An exposed strand edge poses a particular chemical problem: its backbone offers hydrogen bonds to any strand that lines up with it, so recognition also depends on the surrounding side chains. On this target, an AAA+ ATPase domain-containing protein from an Ignavibacteria bacterium, those side chains mix greasy surfaces with charged groups.

Target sequence: MCSDTIHLILPSTCQICGPTGCGKTEFVVRLIKDQMYEPNPTNIYWCYSEYQPAYERIEKIRTDIEFIHGFPENIVERLDAKNSNLLIIDDLINEIGDSAILAKLFTVISHHRNCAVILIQQNIFPKLKANADVSKNCQYLVVFRNPRKKRELEILARDVCGSDVKFFKQAFDDATQEPYSYLFIDCHGTTPEEYKFRANIFPGEDHVVYIPAKSKN

Starting minibinder, 89 residues: MRKSEEEIRRLLERLKKGQFYDAALRAYFLIDEEQLERFLEGAEEVLDEEEAEFFAEVLEKAFKKLRRLIEKGFKIRVFDDDGPVFLRR

The predicted pose of the binder on its target:
């Protein structure tokens, strides 16, 4: 029997982190293809640095995706709060630089413009002035294995698990054993705690939940 | 049957140490309904009345959460400081 799908909430904020070629863009393609957001977005803006073959595949399924080269100054004005918006910022950290707009997207604009914001990047904690606001306001975090970023993973574990860093590392290792696999961290305020750490979240997959045995309460 | 009594003994030792949530999770995966009855009888012997009422609430809450996950078809993986407690494939 297939597991029930747990949808991502719209509006919301999401970071997807991992090295080049690990499956980050494909994860977002799957989110759209399998209609993982509730409600399903009606206006999709995909801001990118370089065009990818994955975009061709999703264009065959959703012809209403607006692919935008770069990060336009007027992107926030395009997000009409009457619509369900999805804004994807695909590997544009270097082009955006120290823009305050990322901080605003994660703290204010996502909610005010009824927008799911997805930031696709390589580092969990990029060196930006806005990093604290992005990290603190991230409701969904998708982390792929990155052998070169073990320190960032340890910092993340303390951030999301507090003293239970060993559990986090065990769950992460279990979730990321295969190519293109990830740990999904659901920090949305409406999500029951038992669903916080998951893997294989898409329909038809063996949806996994990770639970620590030593909860103090 | 011998294994079930050893599991119940270990669960009761966890209760004596105040590890109620841990005991509840392990009980769900490691003992059946008949064994649960014996475990709860033992728990009443090792806990005072206030502790026993609290543990009953912890157990019911944990079982409800776990049952809901299994009924929805999730694979559940449980870890503690010593490694995996229960890995179902």
């Amino acid at each position: 029997m297939c597991s029930d799908t747990i949808h991502l909430i719209l509006p919301s904020t999401c970071q997807i982190c991992g090295p080049t070629g690990c499956g980050k863009t494909e994860f977002v393609v799957r989110l759209i293809k399998d209609q993982m957001y509730e409600p399903n977005p009606t206006n999709i803006y995909w801001c990118y640095s370089e065009y990818q073959p994955a975009y061709e595949r999703i264009e065959k399924i959703r012809t209403d995706i607006e692919f935008i080269h770069g990060f336009p100054e007027n992107i926030v004005e395009r997000l009409d709060a009457k619509n369900s918006n999805l804004l994807i910022i695909d590997d544009l950290i270097n082009e955006i630089g120290d823009s305050a707009i990322l901080a605003k997207l994660f703290t204010v604009i996502s909610h005010h413009r009824n927008c799911a914001v997805i930031l696709i990047q390589q580092n969990i904690f990029p060196k930006l002035k806005a990093n604290a606001d992005v990290s603190k306001n991230c409701q969904y975090l998708v982390v792929f294995r990155n052998p070169r970023k073990k320190r960032e993973l340890e910092i993340l574990a303390r951030d999301v698990c507090g003293s239970d860093v060993k559990f986090f590392k065990q769950a992460f290792d279990d979730a990321t054993q295969e190519p293109y696999s990830y740990l999904f961290i659901d920090c949305h305020g409406t999500t029951p705690e038992e669903y916080k750490f998951r893997a294989n979240i898409f329909p038809g997959e063996d949806h996994v939940v990770y639970i620590p045995a030593k909860s103090k309460n | 049957m011998r294994k079930s009594e050893e599991e119940i003994r270990r669960l009761l030792e966890r209760l004596k140490k105040g590890q109620f949530y841990d005991a509840a999770l392990r009980a769900y995966f490691l003992i059946d309904e008949e064994q649960l009855e014996r475990f709860l009888e033992g728990a009443e012997e090792v806990l005072d009345e206030e502790e026993a009422e609290f543990f009953a609430e912890v157990l019911e809450k944990a079982f409800k959460k776990l049952r809901r996950l299994i009924e929805k078809g999730f694979k559940i993986r449980v870890f503690d400081d010593d490694g995996p407690v229960f890995l179902r494939r």

All structures and outcomes here were predicted by a model, and none was measured in an experiment.

In the starting design, binder residues 75 to 79 formed a strand paired with target residues 207 to 213, with further contacts from the binder's second and fourth helices. Each round applied substitutions to the running best. Target residues are marked as such, and all others belong to the binder.

## Round 1: Two helical contacts

Y21M/R68Y replaced a tyrosine that rested against target S215 and an arginine that formed a salt bridge with target E194. Predicted affinity fell, and the starting design remained the running best. The variant could not be placed reliably on the target. Losing the charge pair may have mattered, but its effect could not be separated from losing the ring at 21.

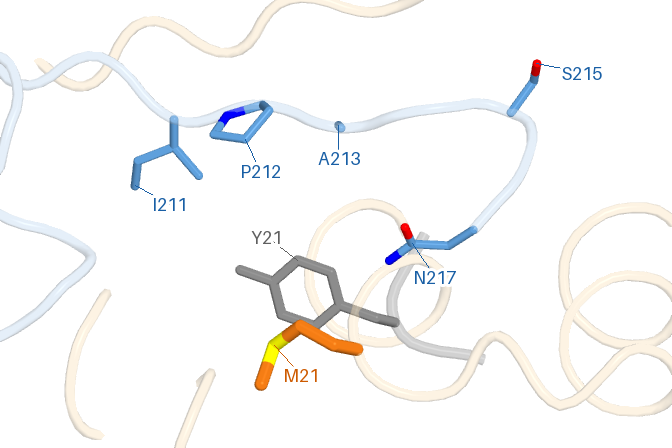
Y21M near target I211, P212, A213 and S215, with the old side chain gray, the new one orange and target residues blue. The close-ups each come from a single predicted structure, whose polar contacts are dashed; only those that persist from model to model count as bonds in the text.

## Round 2: Both ends of the strand

In K75Q/D80E, the original lysine lay against target D206 and V208 and shared backbone hydrogen bonds with target H207 and V209. D80 only grazed target Q170 and A213.

The pair scored about level with the running best and was not kept. Q75 preserved the lysine's contacts, and E80 gained a backbone hydrogen bond to target Q170. Strand pairing apparently did not require a positive charge at 75.

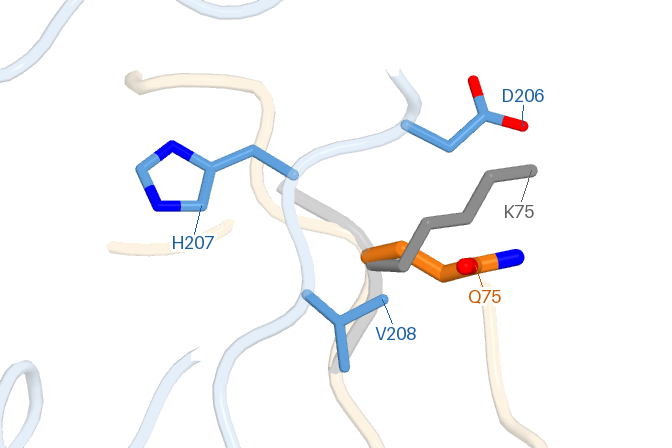
K75Q beside target D206, H207 and V208.

## Round 3: The strand and the following loop

I76R/D81Q changed an isoleucine that touched target V209 and an aspartate with mixed surroundings: a salt bridge to target K214, a backbone hydrogen bond to target K166, and the like charge of target D164 nearby.

This variant scored below the running best and had no dependable pose. Placing a charged arginine against a valine was a plausible cost, as was giving up the salt bridge.

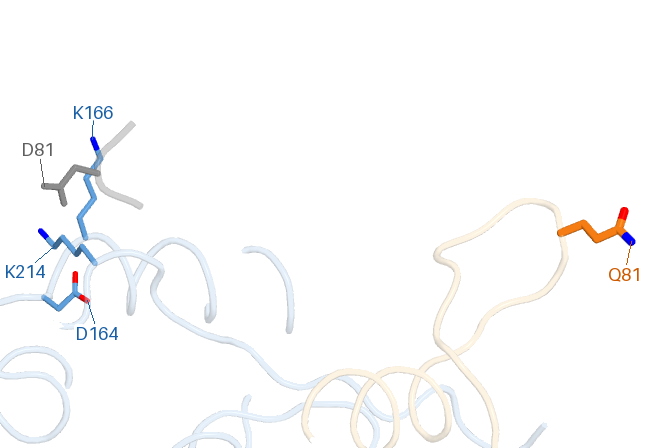
D81Q laid onto the earlier design's pose, near target D164, K166 and K214.

## Round 4: A hydroxyl on the ring

K61Q/F79Y combined a position lacking steady target contact with a central one. F79 sat against target F167, Q170, D174 and Y210, while its backbone paired with target I211 and A213.

Predicted affinity rose, making this the running best. Y79 kept the backbone pairing and aromatic neighbours and added a hydrogen bond to target D174, although D81 lost its bond to target K166. Tyrosine suits an aromatic patch bordered by a carboxylate, so it was the likelier contributor, but it was not tested apart from K61Q.

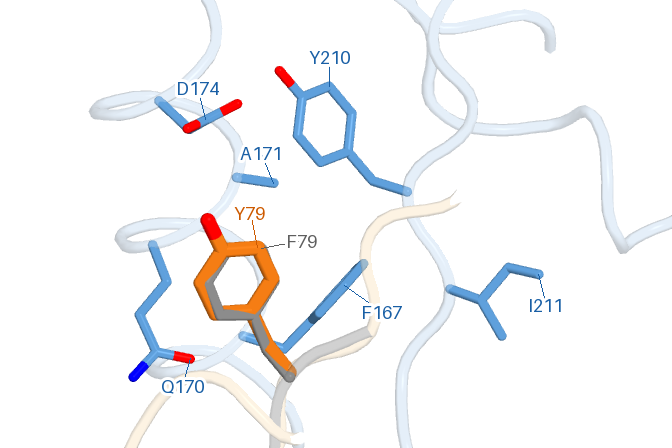
F79Y among target F167, Q170, D174 and Y210.

## Round 5: Four charged side chains

D22V/R26M/E71V/R77Y removed four charges. D22 had contacted target A213 and K214, while R26 and E71 brushed target A213 and M1, respectively. R77 had lain across target V208 and Y210 and formed a salt bridge with target D174.

The set was expected to hurt greatly, and no reliable complex emerged. Tyrosine could not reproduce the charge pair at 77, which offered one possible explanation among several.

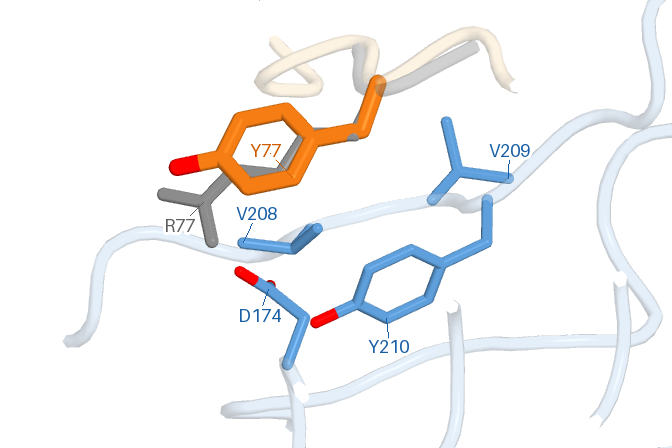
R77Y beside target D174, V208 and Y210.

## Round 6: Neighbours on the strand

R77K/V78I exchanged the arginine paired with target D174 and the valine touching target A213 for close chemical relatives. The result scored below the running best.

Both new residues kept the old contacts, and K75 gained a salt bridge with target D206, but Y79 lost its hydrogen bond to target D174. That loss may have contributed, though neither substitution could be singled out.

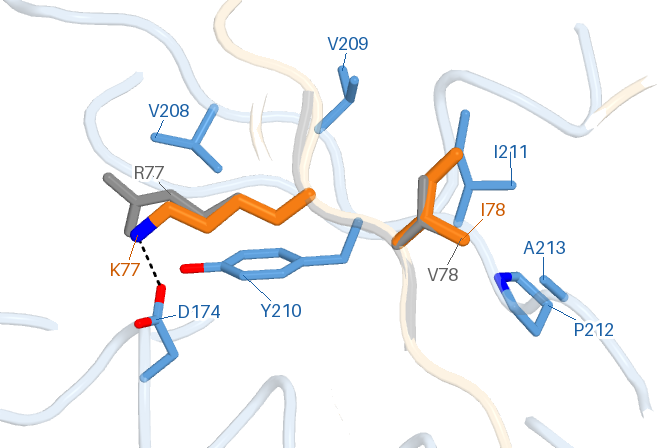
R77K/V78I with target D174 and the stretch from V208 to A213.

## Round 7: The loops flanking the strand

F74S/G83K altered a phenylalanine nestled among target I6, Y195, H207 and V209, along with a glycine that skimmed target Q170. Predicted affinity fell sharply, and the binder's placement became uncertain. Serine is probably too small and polar to cover that largely hydrophobic patch, and replacing glycine may also have restricted the loop.

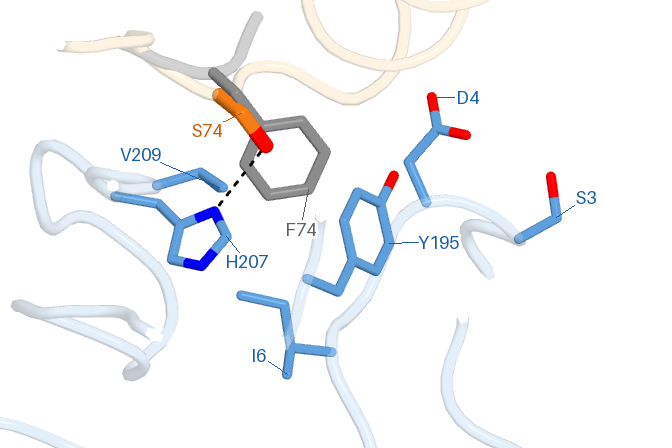
F74S facing target I6, Y195, H207 and V209.

## Round 8: Rearranging the aromatics

D22M/F74Y/R77W/Y79F involved D22, next to target A213 and K214; F74, on the patch around target Y195; and R77 and Y79, both bonded to target D174.

The combination scored far below the running best, with no trustworthy pose. Neither new side chain at 77 or 79 could reproduce its predecessor's bond to the carboxylate. Since the starting design had docked with F79, that reversion alone seemed an unlikely explanation.

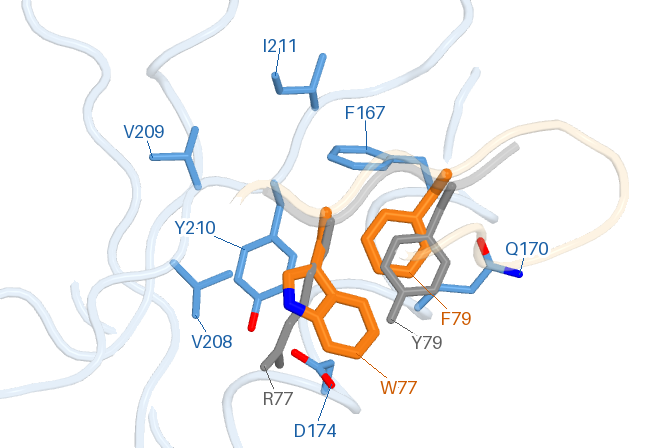
Y79F and R77W near target F167, Q170, D174, V208 and Y210.

## Round 9: Acids on the strand, rings on the helices

Before L25Y/K72F/V78D/Y79E, L25 touched target I211 and A213, and K72 shared a backbone hydrogen bond with target D4. V78 met target A213, while Y79 lay against target F167 and Y210 and bonded to target D174.

Predicted affinity dropped steeply, leaving no reliable structure to inspect. In the earlier pose, D78 would have faced nonpolar surface and E79 would have approached target D174, both probably unfavourable settings for a negative charge.

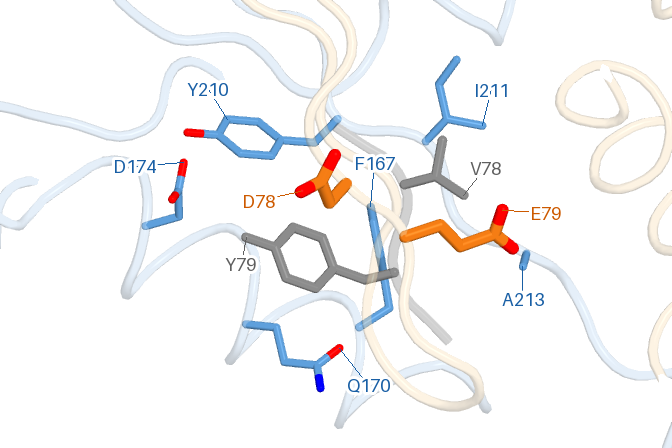
Y79E and V78D laid onto the earlier design's pose, near target F167, D174, Y210 and A213.

## Round 10: Helix, strand and loop together

K65I/L69M/R77K/D81G spanned the interface. K65 had touched target E194, L69 had touched target E194 and Y195, and R77 had paired with target D174. D81 had rested on target K166, close to the like-charged target D164.

These substitutions were expected to help, and all four entered the running best. I65 stayed against target E194, M69 additionally reached target V209 and I211, K77 retained the salt bridge, and G81 made a backbone hydrogen bond to target Q170 as D80 lost one. Elsewhere, K75, I76 and Y79 gained contacts with target D206, I211 and A171, respectively.

Broader hydrophobic packing and relief of charge repulsion were plausible reasons. R77K had also appeared in round 6, where predicted affinity fell, so it may merely have been tolerated.

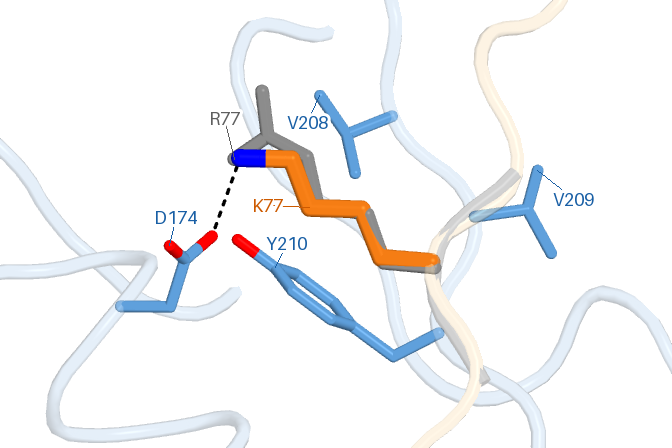
R77K alongside target D174, V208 and Y210.

## Round 11: Charges on the fourth helix

R68H/E71K changed two residues that had no steady target contact in the running best. Predicted affinity fell. Neither new side chain engaged the target, and although K72 gained a salt bridge with target D4, the contacts did not explain the decline.

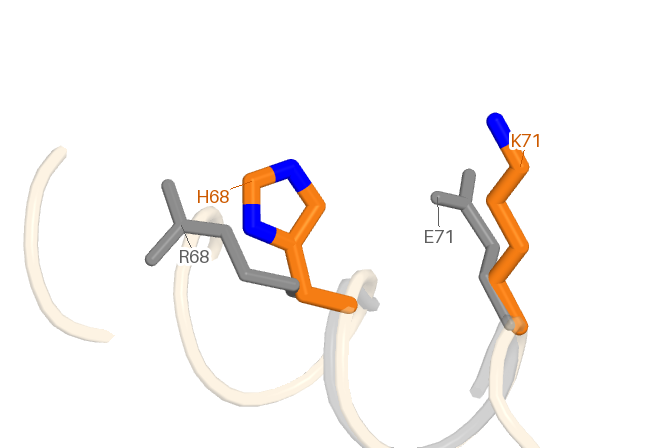
R68H/E71K, with no target residue close enough to be drawn.

## Round 12: In and around the strand

M69H/K75T/V78L/D82K replaced the methionine spanning target E194, Y195, V209 and I211, and the lysine paired with target D206. V78 had contacted target I211 and A213, while D82 had lightly touched target K166 and Q170.

The variant scored below the running best and adopted a different pose. H69 had no steady contact, T75 moved to target F167 and Q170, L78 paired its backbone with target V209, and K82 formed a salt bridge with target D206. Losing methionine's nonpolar packing may have helped release the original alignment.

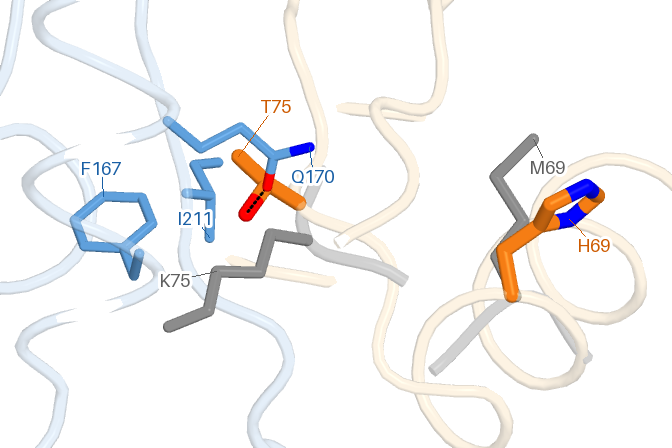
K75T and M69H, with the old binder laid onto the new pose, near target F167, Q170 and I211.

## Round 13: Two basic residues

Neither position in F54R/E71K, both on the fourth helix, had been in steady contact with the target. Predicted affinity rose, and the pair was carried forward.

R54 made no steady contact, and K71 only grazed target M1. Elsewhere, R14 gained a hydrogen bond to the backbone of target S215 and G73 a backbone hydrogen bond to target S3. D22 lost contact with target A213, and K75 lost its salt bridge. Any benefit was probably indirect, and round 11 gave no reason to credit E71K alone.

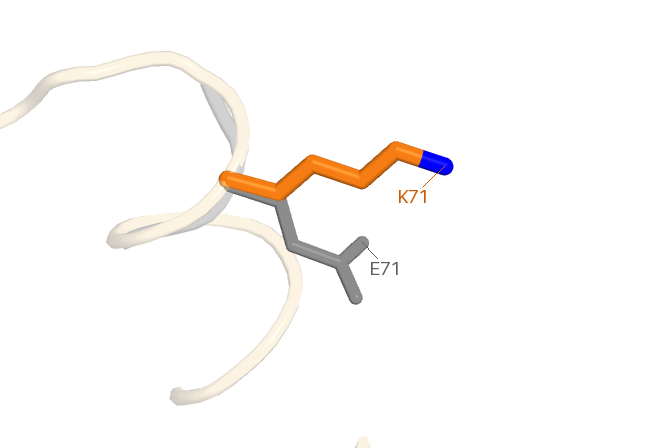
E71K, with no target residue near enough to appear.

## Round 14: Polar residues at the rim

R14K/D22G/K72L/D80F altered three residues hydrogen-bonded to the target's backbone: R14 at target S215, D22 at target K214 and K72 at target D4. D80 had leaned on target A213.

The design scored far below the running best. K14 and G22 lost steady contact, L72 only skimmed target C2, S3 and D4, and F80 stayed on target A213. Q19, L25 and R26 also lost contacts, suggesting that the hold on both ends of the target chain had loosened.

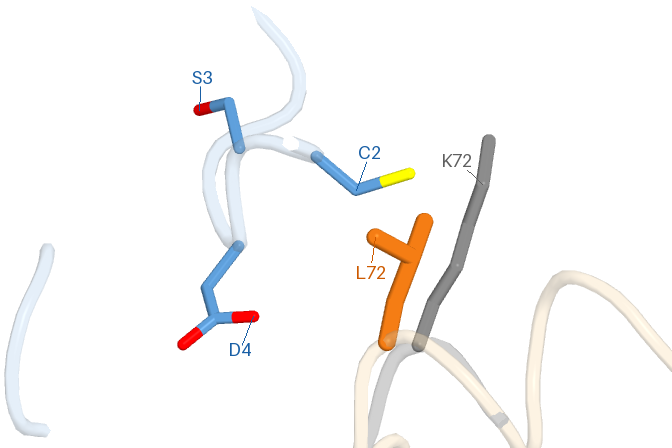
K72L beside target C2, S3 and D4.

## Round 15: The approach to the strand

K72S/F74L/K75V/G83F changed K72, bonded to target D4; F74, against target D4, I6, Y195, H207 and V209; K75, against target D206 and V208; and G83, at the fringe of target Q170.

A large fall in predicted affinity followed. S72 lost the backbone bond, L74 reached only target H207 and V209, and V75 kept its strand pairing but left target D206. F83 remained peripheral. R14, Q19 and D22 lost contacts with the target's tail, while V78 and D82 gained others. Leucine's smaller footprint was one likely cost.

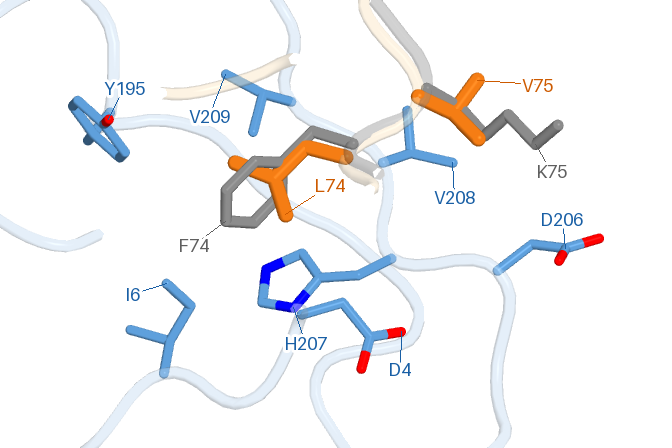
F74L/K75V near target I6, Y195 and the stretch from D206 to V209.

## Round 16: A helix ring and a strand lysine

F20A/K75Q joined a phenylalanine with no steady target contact to the lysine beside target D206 and V208. Together they were expected to hurt substantially.

Q75 kept its backbone bonds but no longer touched target D206, while R14, Q19 and D22 lost contacts with target S215 or K214. Because K75Q had been tolerated in round 2, albeit in another background, suspicion fell on F20A. The ring may have supported the helices presenting those residues.

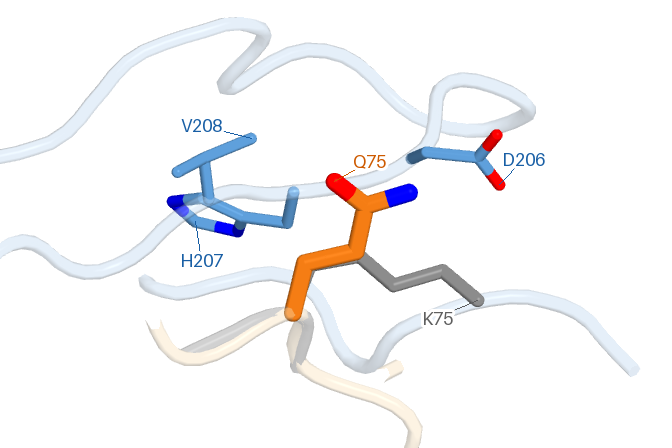
K75Q next to target D206, H207 and V208.

## Round 17: A charge reversal and a proline

In R38E/I70P, the arginine had no steady target contact and the isoleucine scarcely reached target M1. Predicted affinity fell heavily, and no pose could be assigned with confidence. Proline lacks the backbone hydrogen that a helix uses for bonding, so it may have distorted the fourth helix, though the charge reversal could also have contributed.

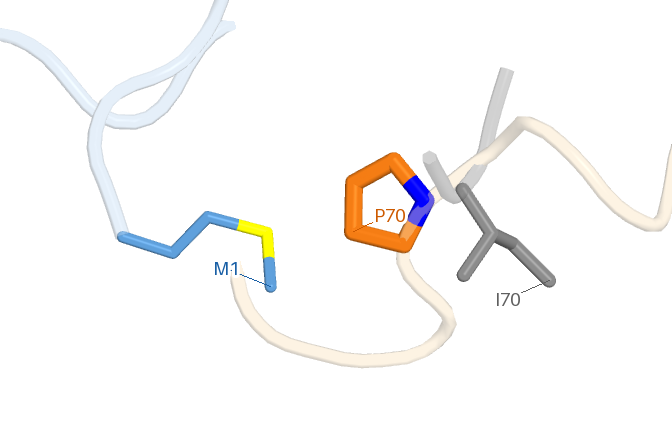
I70P laid onto the earlier design's pose, near target M1.

## Round 18: A helix position and the loops

I70L/F74R/G83K/F86T replaced the ring lying among target I6, Y195 and V209. I70 and G83 had only brushed target M1 and Q170, respectively, and F86 had no steady contact.

The variant scored far below the running best and could not be docked reliably. A charged group at 74 probably suited the hydrophobic patch poorly, although its effect was not isolated.

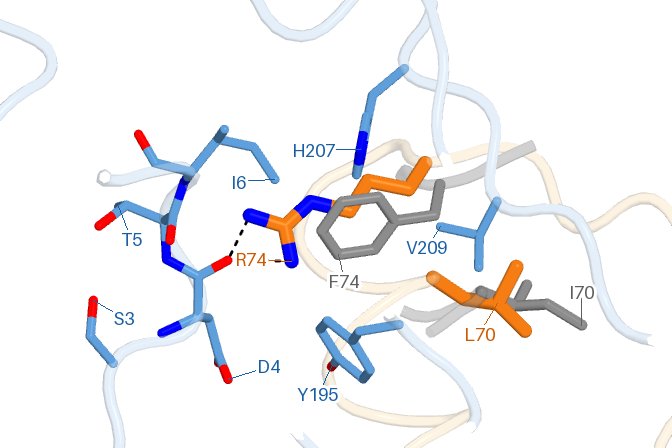
F74R and I70L near target D4, I6, Y195, H207 and V209.

## The best design and what the predictions favored

The best design came from round 13 and scored far above the start, with a confidently predicted interface. It carried F54R/K61Q/K65I/L69M/E71K/R77K/F79Y/D81G.

Final sequence: MRKSEEEIRRLLERLKKGQFYDAALRAYFLIDEEQLERFLEGAEEVLDEEEAERFAEVLEQAFKILRRMIKKGFKIKVYDGDGPVFLRR

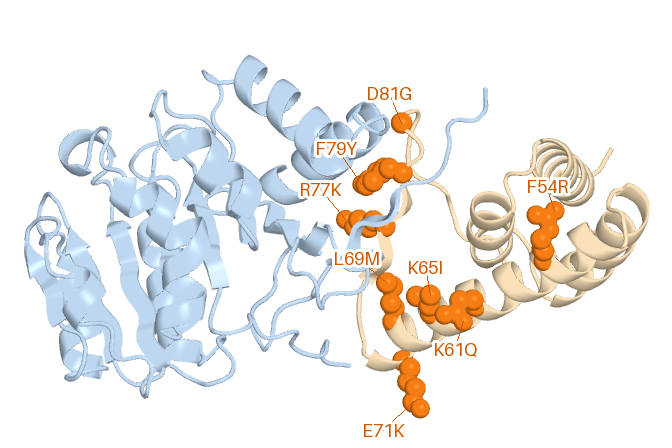
The whole final complex, with the target pale blue, the binder pale orange and side chains that differ from the start as orange spheres.

The predictions favored a binder strand whose positions 75, 77 and 79 paired with the backbone of target H207, V209, I211 and A213. Target D174 was best met by lysine or arginine at 77 together with tyrosine at 79, whose ring also lay against target F167 and Y210. Nonpolar residues at 25, 76 and 78, along with methionine at 69, covered the surface around target I211. Phenylalanine at 74 occupied the patch around target I6 and Y195, and every variant that replaced it scored far lower, though always with other substitutions present.

At the rim, the favored design kept R14, D22, R26 and K72 hydrogen-bonded to the target's terminal segments and had glycine at 81, where an acid had approached target D164. The predictions disfavored combinations that put charges at 74, 76 or 78, an acid at 79, an aromatic at 77 or proline in the fourth helix. Predicted affinity also moved in both directions when only residues outside the interface changed, so positions that support the binder's fold deserve attention alongside those that touch the target.